# Side-chain swaps in a minibinder against acireductone dioxygenase

The covered surface of this Bradymonadales acireductone dioxygenase is an exposed strand edge, flanked by helices and loops that mix hydrophobic and charged side chains. All structures and outcomes here come from computation, not experiment.

Target: MAEIRIHGSDTVLSDPAKIKEFVVGYGLDYENWNIDKLHTEEAKNLKADSEQERILAVFADEIATLKERGGYQAADVISLSPDTPNLDELLAKFDKEHEHSEDEVRFVVDGRGVFTIHTPDDTIFDVEVHPGDLLVVPEGTWHWFDLCEDKTIKCIRIFTSKDGWVAEYRDA

Starting 82-residue binder: RVEVSRDGNKIKLRGENKNGVILYADLYFSDGIFRALVYDENGVELLHFQADISSFSLEEAYKYMDDYKDYLINEVFYVYLQ

The two are predicted to dock like this:
Amino acid sequence: MAEIRIHGSDTVLSDPAKIKEFVVGYGLDYENWNIDKLHTEEAKNLKADSEQERILAVFADEIATLKERGGYQAADVISLSPDTPNLDELLAKFDKEHEHSEDEVRFVVDGRGVFTIHTPDDTIFDVEVHPGDLLVVPEGTWHWFDLCEDKTIKCIRIFTSKDGWVAEYRDA
Amino acid sequence: RVEVSRDGNKIKLRGENKNGVILYADLYFSDGIFRALVYDENGVELLHFQADISSFSLEEAYKYMDDYKDYLINEVFYVYLQ
Repeated sequence: MAEIRIHGSDTVLSDPAKIKEFVVGYGLDYENWNIDKLHTEEAKNLKADSEQERILAVFADEIATLKERGGYQAADVISLSPDTPNLDELLAKFDKEHEHSEDEVRFVVDGRGVFTIHTPDDTIFDVEVHPGDLLVVPEGTWHWFDLCEDKTIKCIRIFTSKDGWVAEYRDA
Repeated sequence: RVEVSRDGNKIKLRGENKNGVILYADLYFSDGIFRALVYDENGVELLHFQADISSFSLEEAYKYMDDYKDYLINEVFYVYLQ
């Protein structure tokens, strides 16, 4: 489950309903999908051309709802670990370049990470995300992403346009 | 340095830095879907991208694949292989 830490205060939110209410108030969105679906015998026995395709099949209903709501068009899967060469530079390129081009939809499959959000009213908060957490960060939202101390995440990035990665390329 | 090999609707990338670290990519489209996979020499996937391009003309599909290839070279390979 996700956790929110508000900068400049001792406030911590860990209840999913309160987390959703808080981020929705700033124009973001949050969902938690049942990650345990990935580990059922049915999910393990699904035939797919890749692990990513298997994951998409397991969450097909959730993805369909997201697609109807937000126009899901493209996705990629990023896997990072402590053994990834030049990890800090890779992380900086993958996340910072997205913050100005379109909504960012991130779903955590494994590991964990922290999104830091800087709102227009100068509130800054961390959103630590874990397996099953989905976070929507709207276009134009000042934010960045860091790994936790274990430096491990497997994350699906969902783009609302086929050109989502192009806008990142041009802003860099 | 990134080596580019093209065969019709497929592009393969291979990059290597001075320390012997190698990165590969396979890009292709088929049946209205564009796919790109980036992986290391042990087959560990760093990035797996797919997009529904069923509405694209063939010309648009090739353009899209070429643009994504340039993105991978400039924003992934360059950074990973510094």

The binder's fifth strand pairs with that edge, with L46, H48 and Q50 making backbone hydrogen bonds to target S79, V77 and A75. Its helix lies across target L90, K93, F94 and W165.

## R35M

R35M, on the binder's fourth strand, scores far above the starting design and becomes the running best. Arginine forms a salt bridge with target E53, whereas methionine has no lasting partner, so the local contacts don't explain the gain. The binder may settle differently: its D67 now pairs with target K162, and its Y71 and E75 reach target V166.

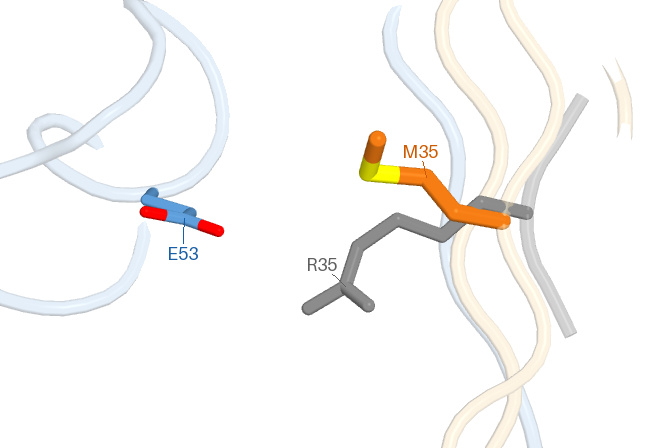
R35M beside target E53, with the old side chain gray, the new one orange and target residues blue. The close-ups each come from a single predicted structure, whose polar contacts are dashed; the text counts only contacts that most of the models share.

## V79R

The helix swap V79R scores below the running best and is dropped. Arginine keeps valine's contacts with target N86 and L90 but brings a positive charge close to target K93, which loses its salt bridge to binder E75. Repulsion plausibly contributes.

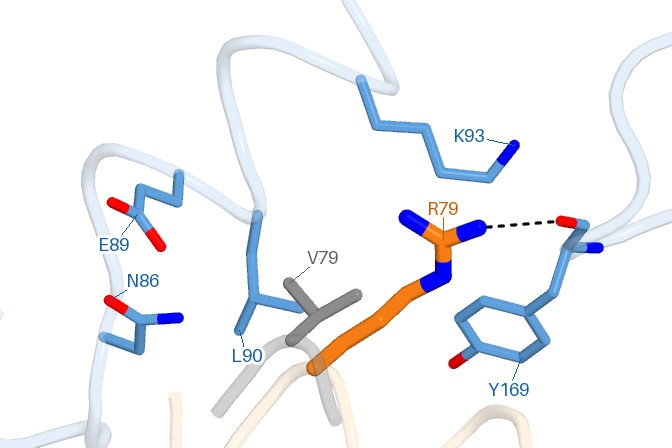
V79R among target N86, E89, L90, K93 and Y169.

## H48F and E75D

Together, H48F and E75D score above the running best, and both carry forward. On the pairing strand, histidine's packing is limited to target Q52, while phenylalanine also reaches E53 and the hydrophobic L56. On the helix, the shorter aspartate keeps the bridge to target K93 but leaves V166. The ring's broader fit is a tempting explanation, though neither swap is tested alone.

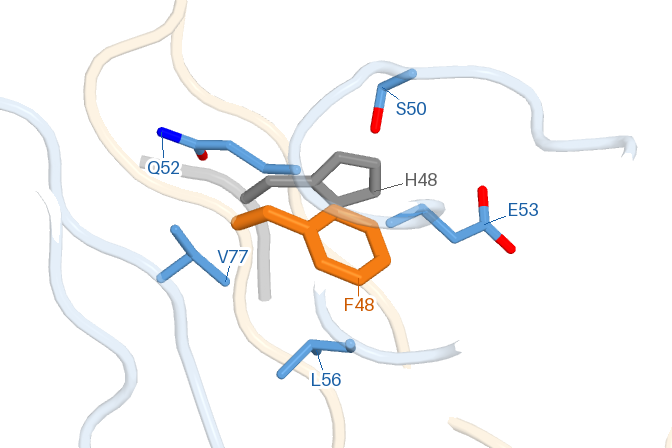
H48F with target S50, Q52, E53, L56 and V77.

## L46A

L46A scores far below the running best, so leucine stays. Alanine preserves the strand pairing with target S79 but cannot reach target L90. This suggests the position needs hydrophobic bulk as well as its backbone hydrogen bond.

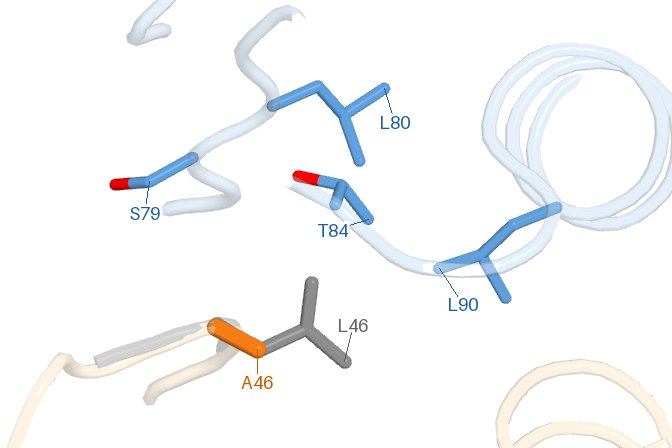
L46A near target S79, L80, T84 and L90.

## F49L and V79R

The variant combining F49L and V79R scores about level with the running best and is not kept. On the strand, leucine retains target D76 and W165 but gives up A74 and F159. Arginine again sits near target K93, this time also bridging to E89. That bridge might offset the repulsion, but the two swaps' effects cannot be separated.

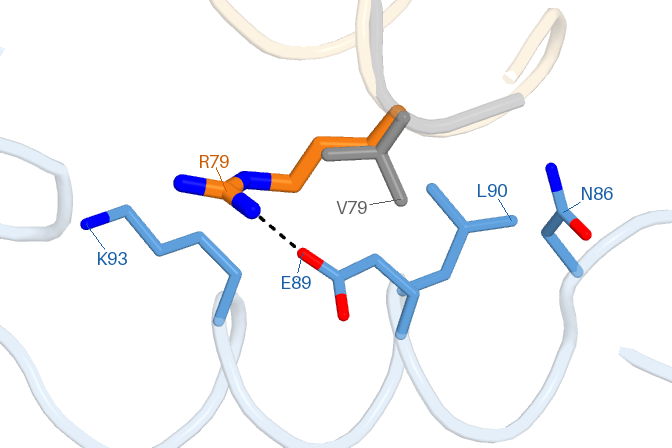
V79R beside target N86, E89, L90 and K93.

## K63E

K63E leaves the design scoring about the same, and lysine is retained. Neither side chain at this helix position holds a contact with the target, which probably explains why reversing the charge matters so little.

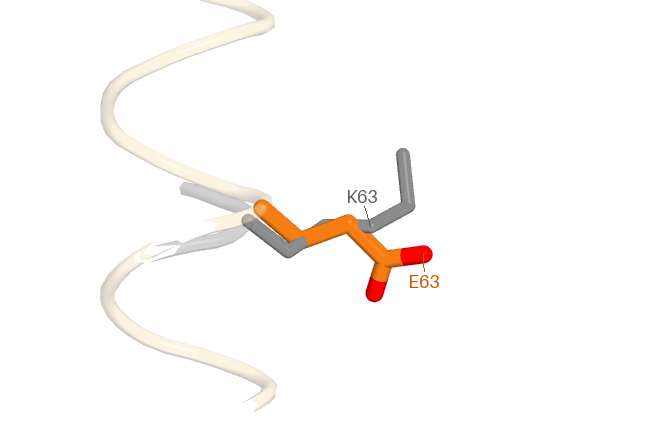
K63E, with no target residue near enough to draw.

## L47P

With L47P, the variant scores far below the running best and is discarded. Leucine rests against target D76, while the proline variant cannot be placed reliably on the target. Proline lacks an amide hydrogen and restricts the backbone, so it likely distorts the pairing strand.

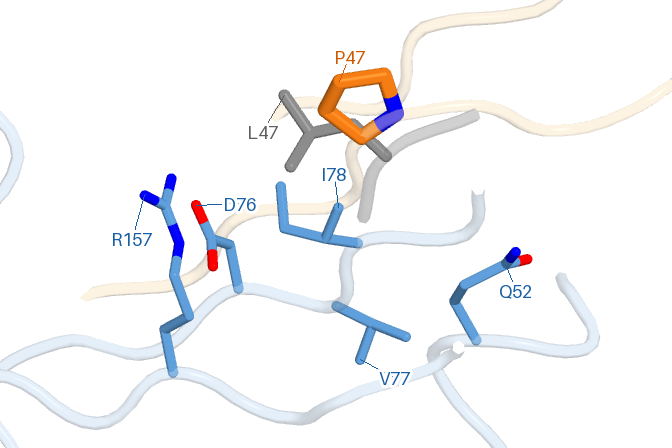
L47P with target Q52, D76, V77, I78 and R157.

## A51E

A51E, further along that strand, scores far below the running best and is left behind. Alanine only grazes target Q73 and A74. Glutamate lies against A74 and gains a salt bridge to target K162, but neighboring binder D52 loses its backbone pairing with target Q73. The larger side chain may push the strand's end out of place.

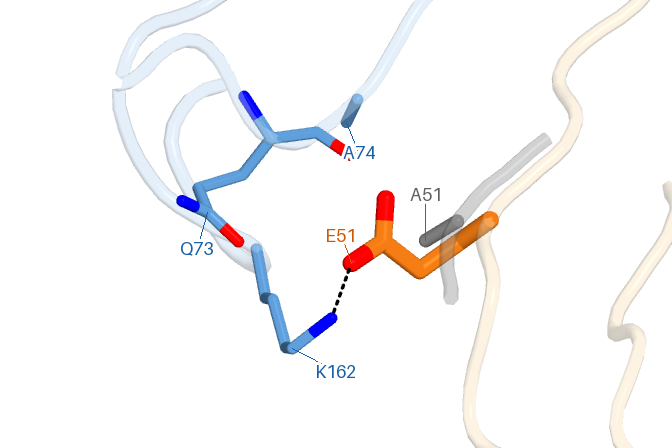
A51E next to target Q73, A74 and K162.

## Y80H

Y80H scores below the running best, so the helix keeps its tyrosine. Both residues sit against target P85 and make a backbone hydrogen bond to target N86. The contacts leave the drop unexplained, although a smaller, more polar ring may cover proline less well.

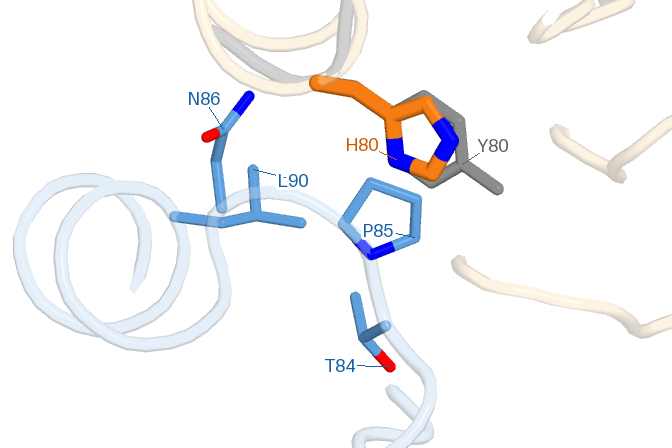
Y80H near target T84, P85, N86 and L90.

## D75Y

The D75Y variant scores far below the running best, and aspartate stays. Tyrosine abandons the salt bridge with target K93 and lies against target Y169 and A172 instead. Binder Y80 and Q82 also lose hydrogen bonds to target N86 and E89. The new packing seems a poor trade for these polar contacts.

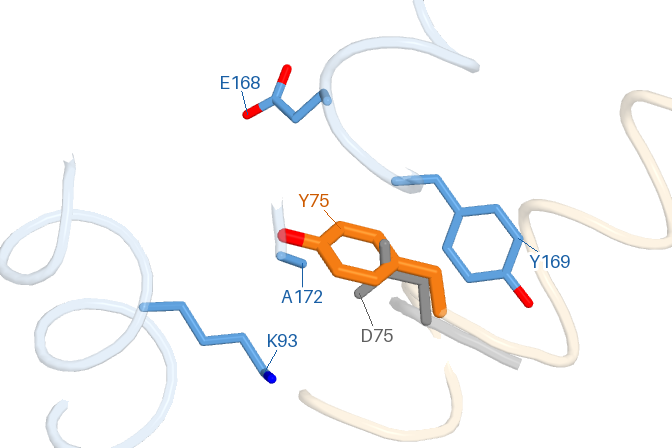
D75Y among target K93, E168, Y169 and A172.

## Y71Q

Y71Q scores above the running best and is carried forward. Tyrosine contacts target W165, while glutamine touches both W165 and Y169. Along the helix, binder V76 gains target F94 as binder Y64 and D67 let go of W165. The slimmer side chain may let the helix seat better against this aromatic patch.

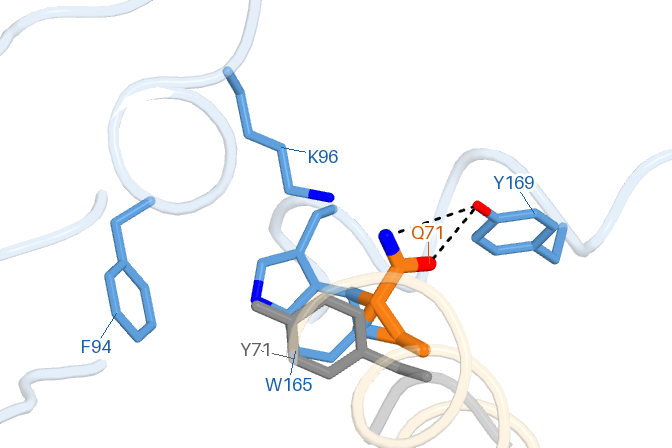
Y71Q with target F94, K96, W165 and Y169.

## L46K and Y64L

Paired, L46K and Y64L score far below the running best, and neither is kept. Lysine holds the backbone pairing with target S79 but loses L90, as alanine does. On the helix, tyrosine contacts target K162 and D163 and hydrogen bonds to the K162 backbone, whereas leucine merely brushes V166. Either loss could matter.

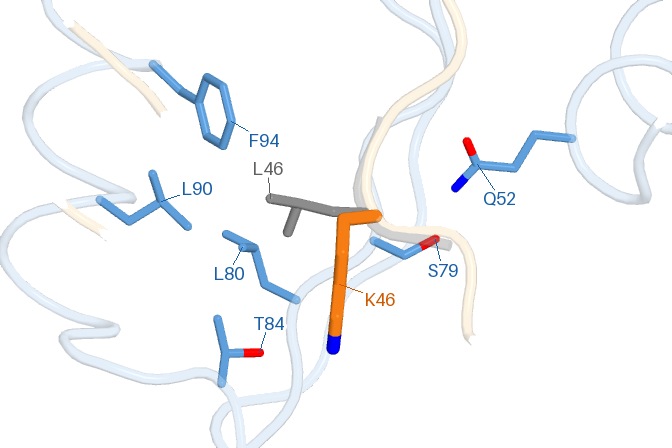
L46K near target Q52, S79, L80, T84, L90 and F94.

## E45A

The loop swap E45A scores below the running best and is set aside. Glutamate runs along target S50, E51 and Q52, hydrogen bonding to the backbone of the latter two. Alanine keeps only a contact with Q52. The carboxylate probably anchors this loop by accepting bonds from exposed amides at the start of the target helix.

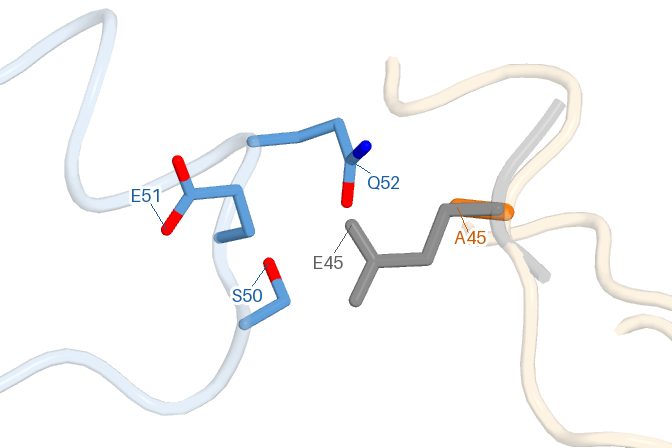
E45A beside target S50, E51 and Q52.

## Y68F and D75L

A variant carrying Y68F and D75L scores below the running best, so both helix swaps are dropped. Phenylalanine keeps tyrosine's contacts with target W165 and V166. Leucine gives up the bridge to target K93 and touches E97 and W165 instead. That echoes D75Y, though a cost from removing the tyrosine hydroxyl cannot be excluded.

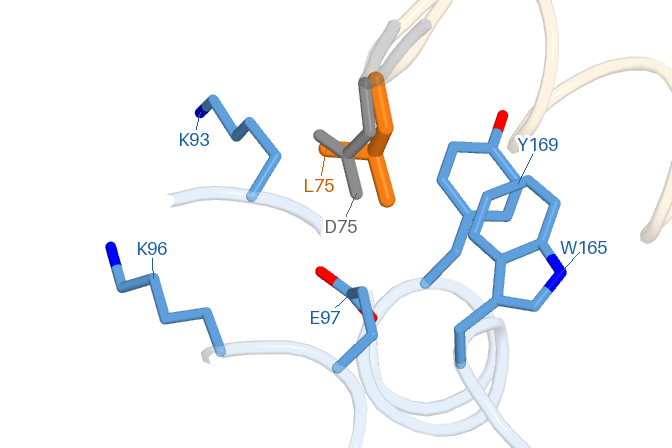
D75L among target K93, K96, E97, W165 and Y169.

## E45Q and L46K

E45Q with L46K scores far below the running best, which stands. Glutamine still touches target Q52 but, despite its similar size, lacks glutamate's hydrogen bonds to the target backbone. Lysine again loses target L90. Both losses resemble those of the single alanine swaps, but their shares here are unknown.

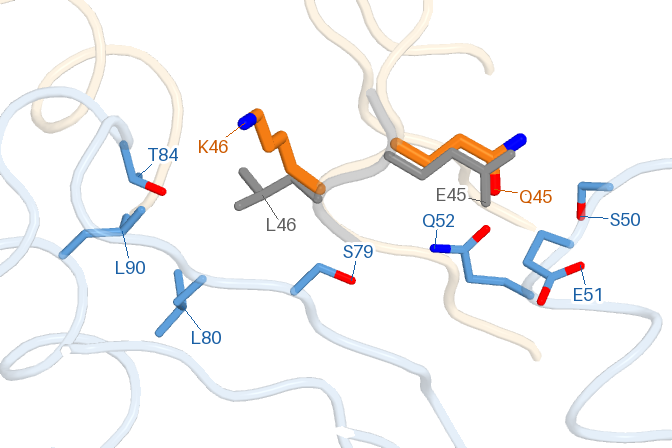
E45Q and L46K with target S50, E51, Q52, S79, L80, T84 and L90.

## The design with R35M, H48F, Y71Q and E75D

The overall best carries these four swaps, scores far above the start and has a confidently predicted interface.

Final sequence: RVEVSRDGNKIKLRGENKNGVILYADLYFSDGIFMALVYDENGVELLFFQADISSFSLEEAYKYMDDYKDQLINDVFYVYLQ

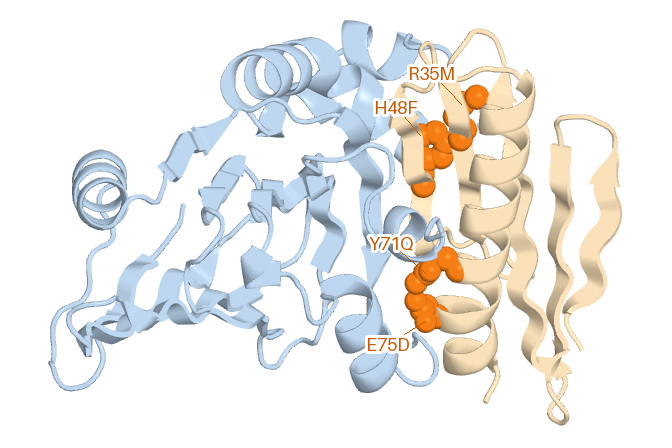
The whole complex, with the target pale blue, the binder pale orange and the side chains changed by R35M, H48F, Y71Q and E75D as orange spheres.

The predictions favor a binder strand that pairs with target A75, V77 and S79, with a hydrophobic side chain at binder 46 reaching target L90 and a small one at binder 51. Just before that strand, they favor glutamate at 45 against the backbone of target E51 and Q52. Methionine is preferred to arginine at binder 35, for unclear reasons. Phenylalanine at binder 48 appears to suit target L56, though it is supported only jointly with E75D.

On the binder helix, the predictions favor an acid at 75 facing target K93, glutamine over tyrosine at 71 beside target W165 and Y169, and tyrosine over histidine at 80 against target P85. They argue against proline in the pairing strand, a tiny or charged residue at 46, glutamate at 51, bulky uncharged residues at 75, and an unpartnered positive charge beside target K93.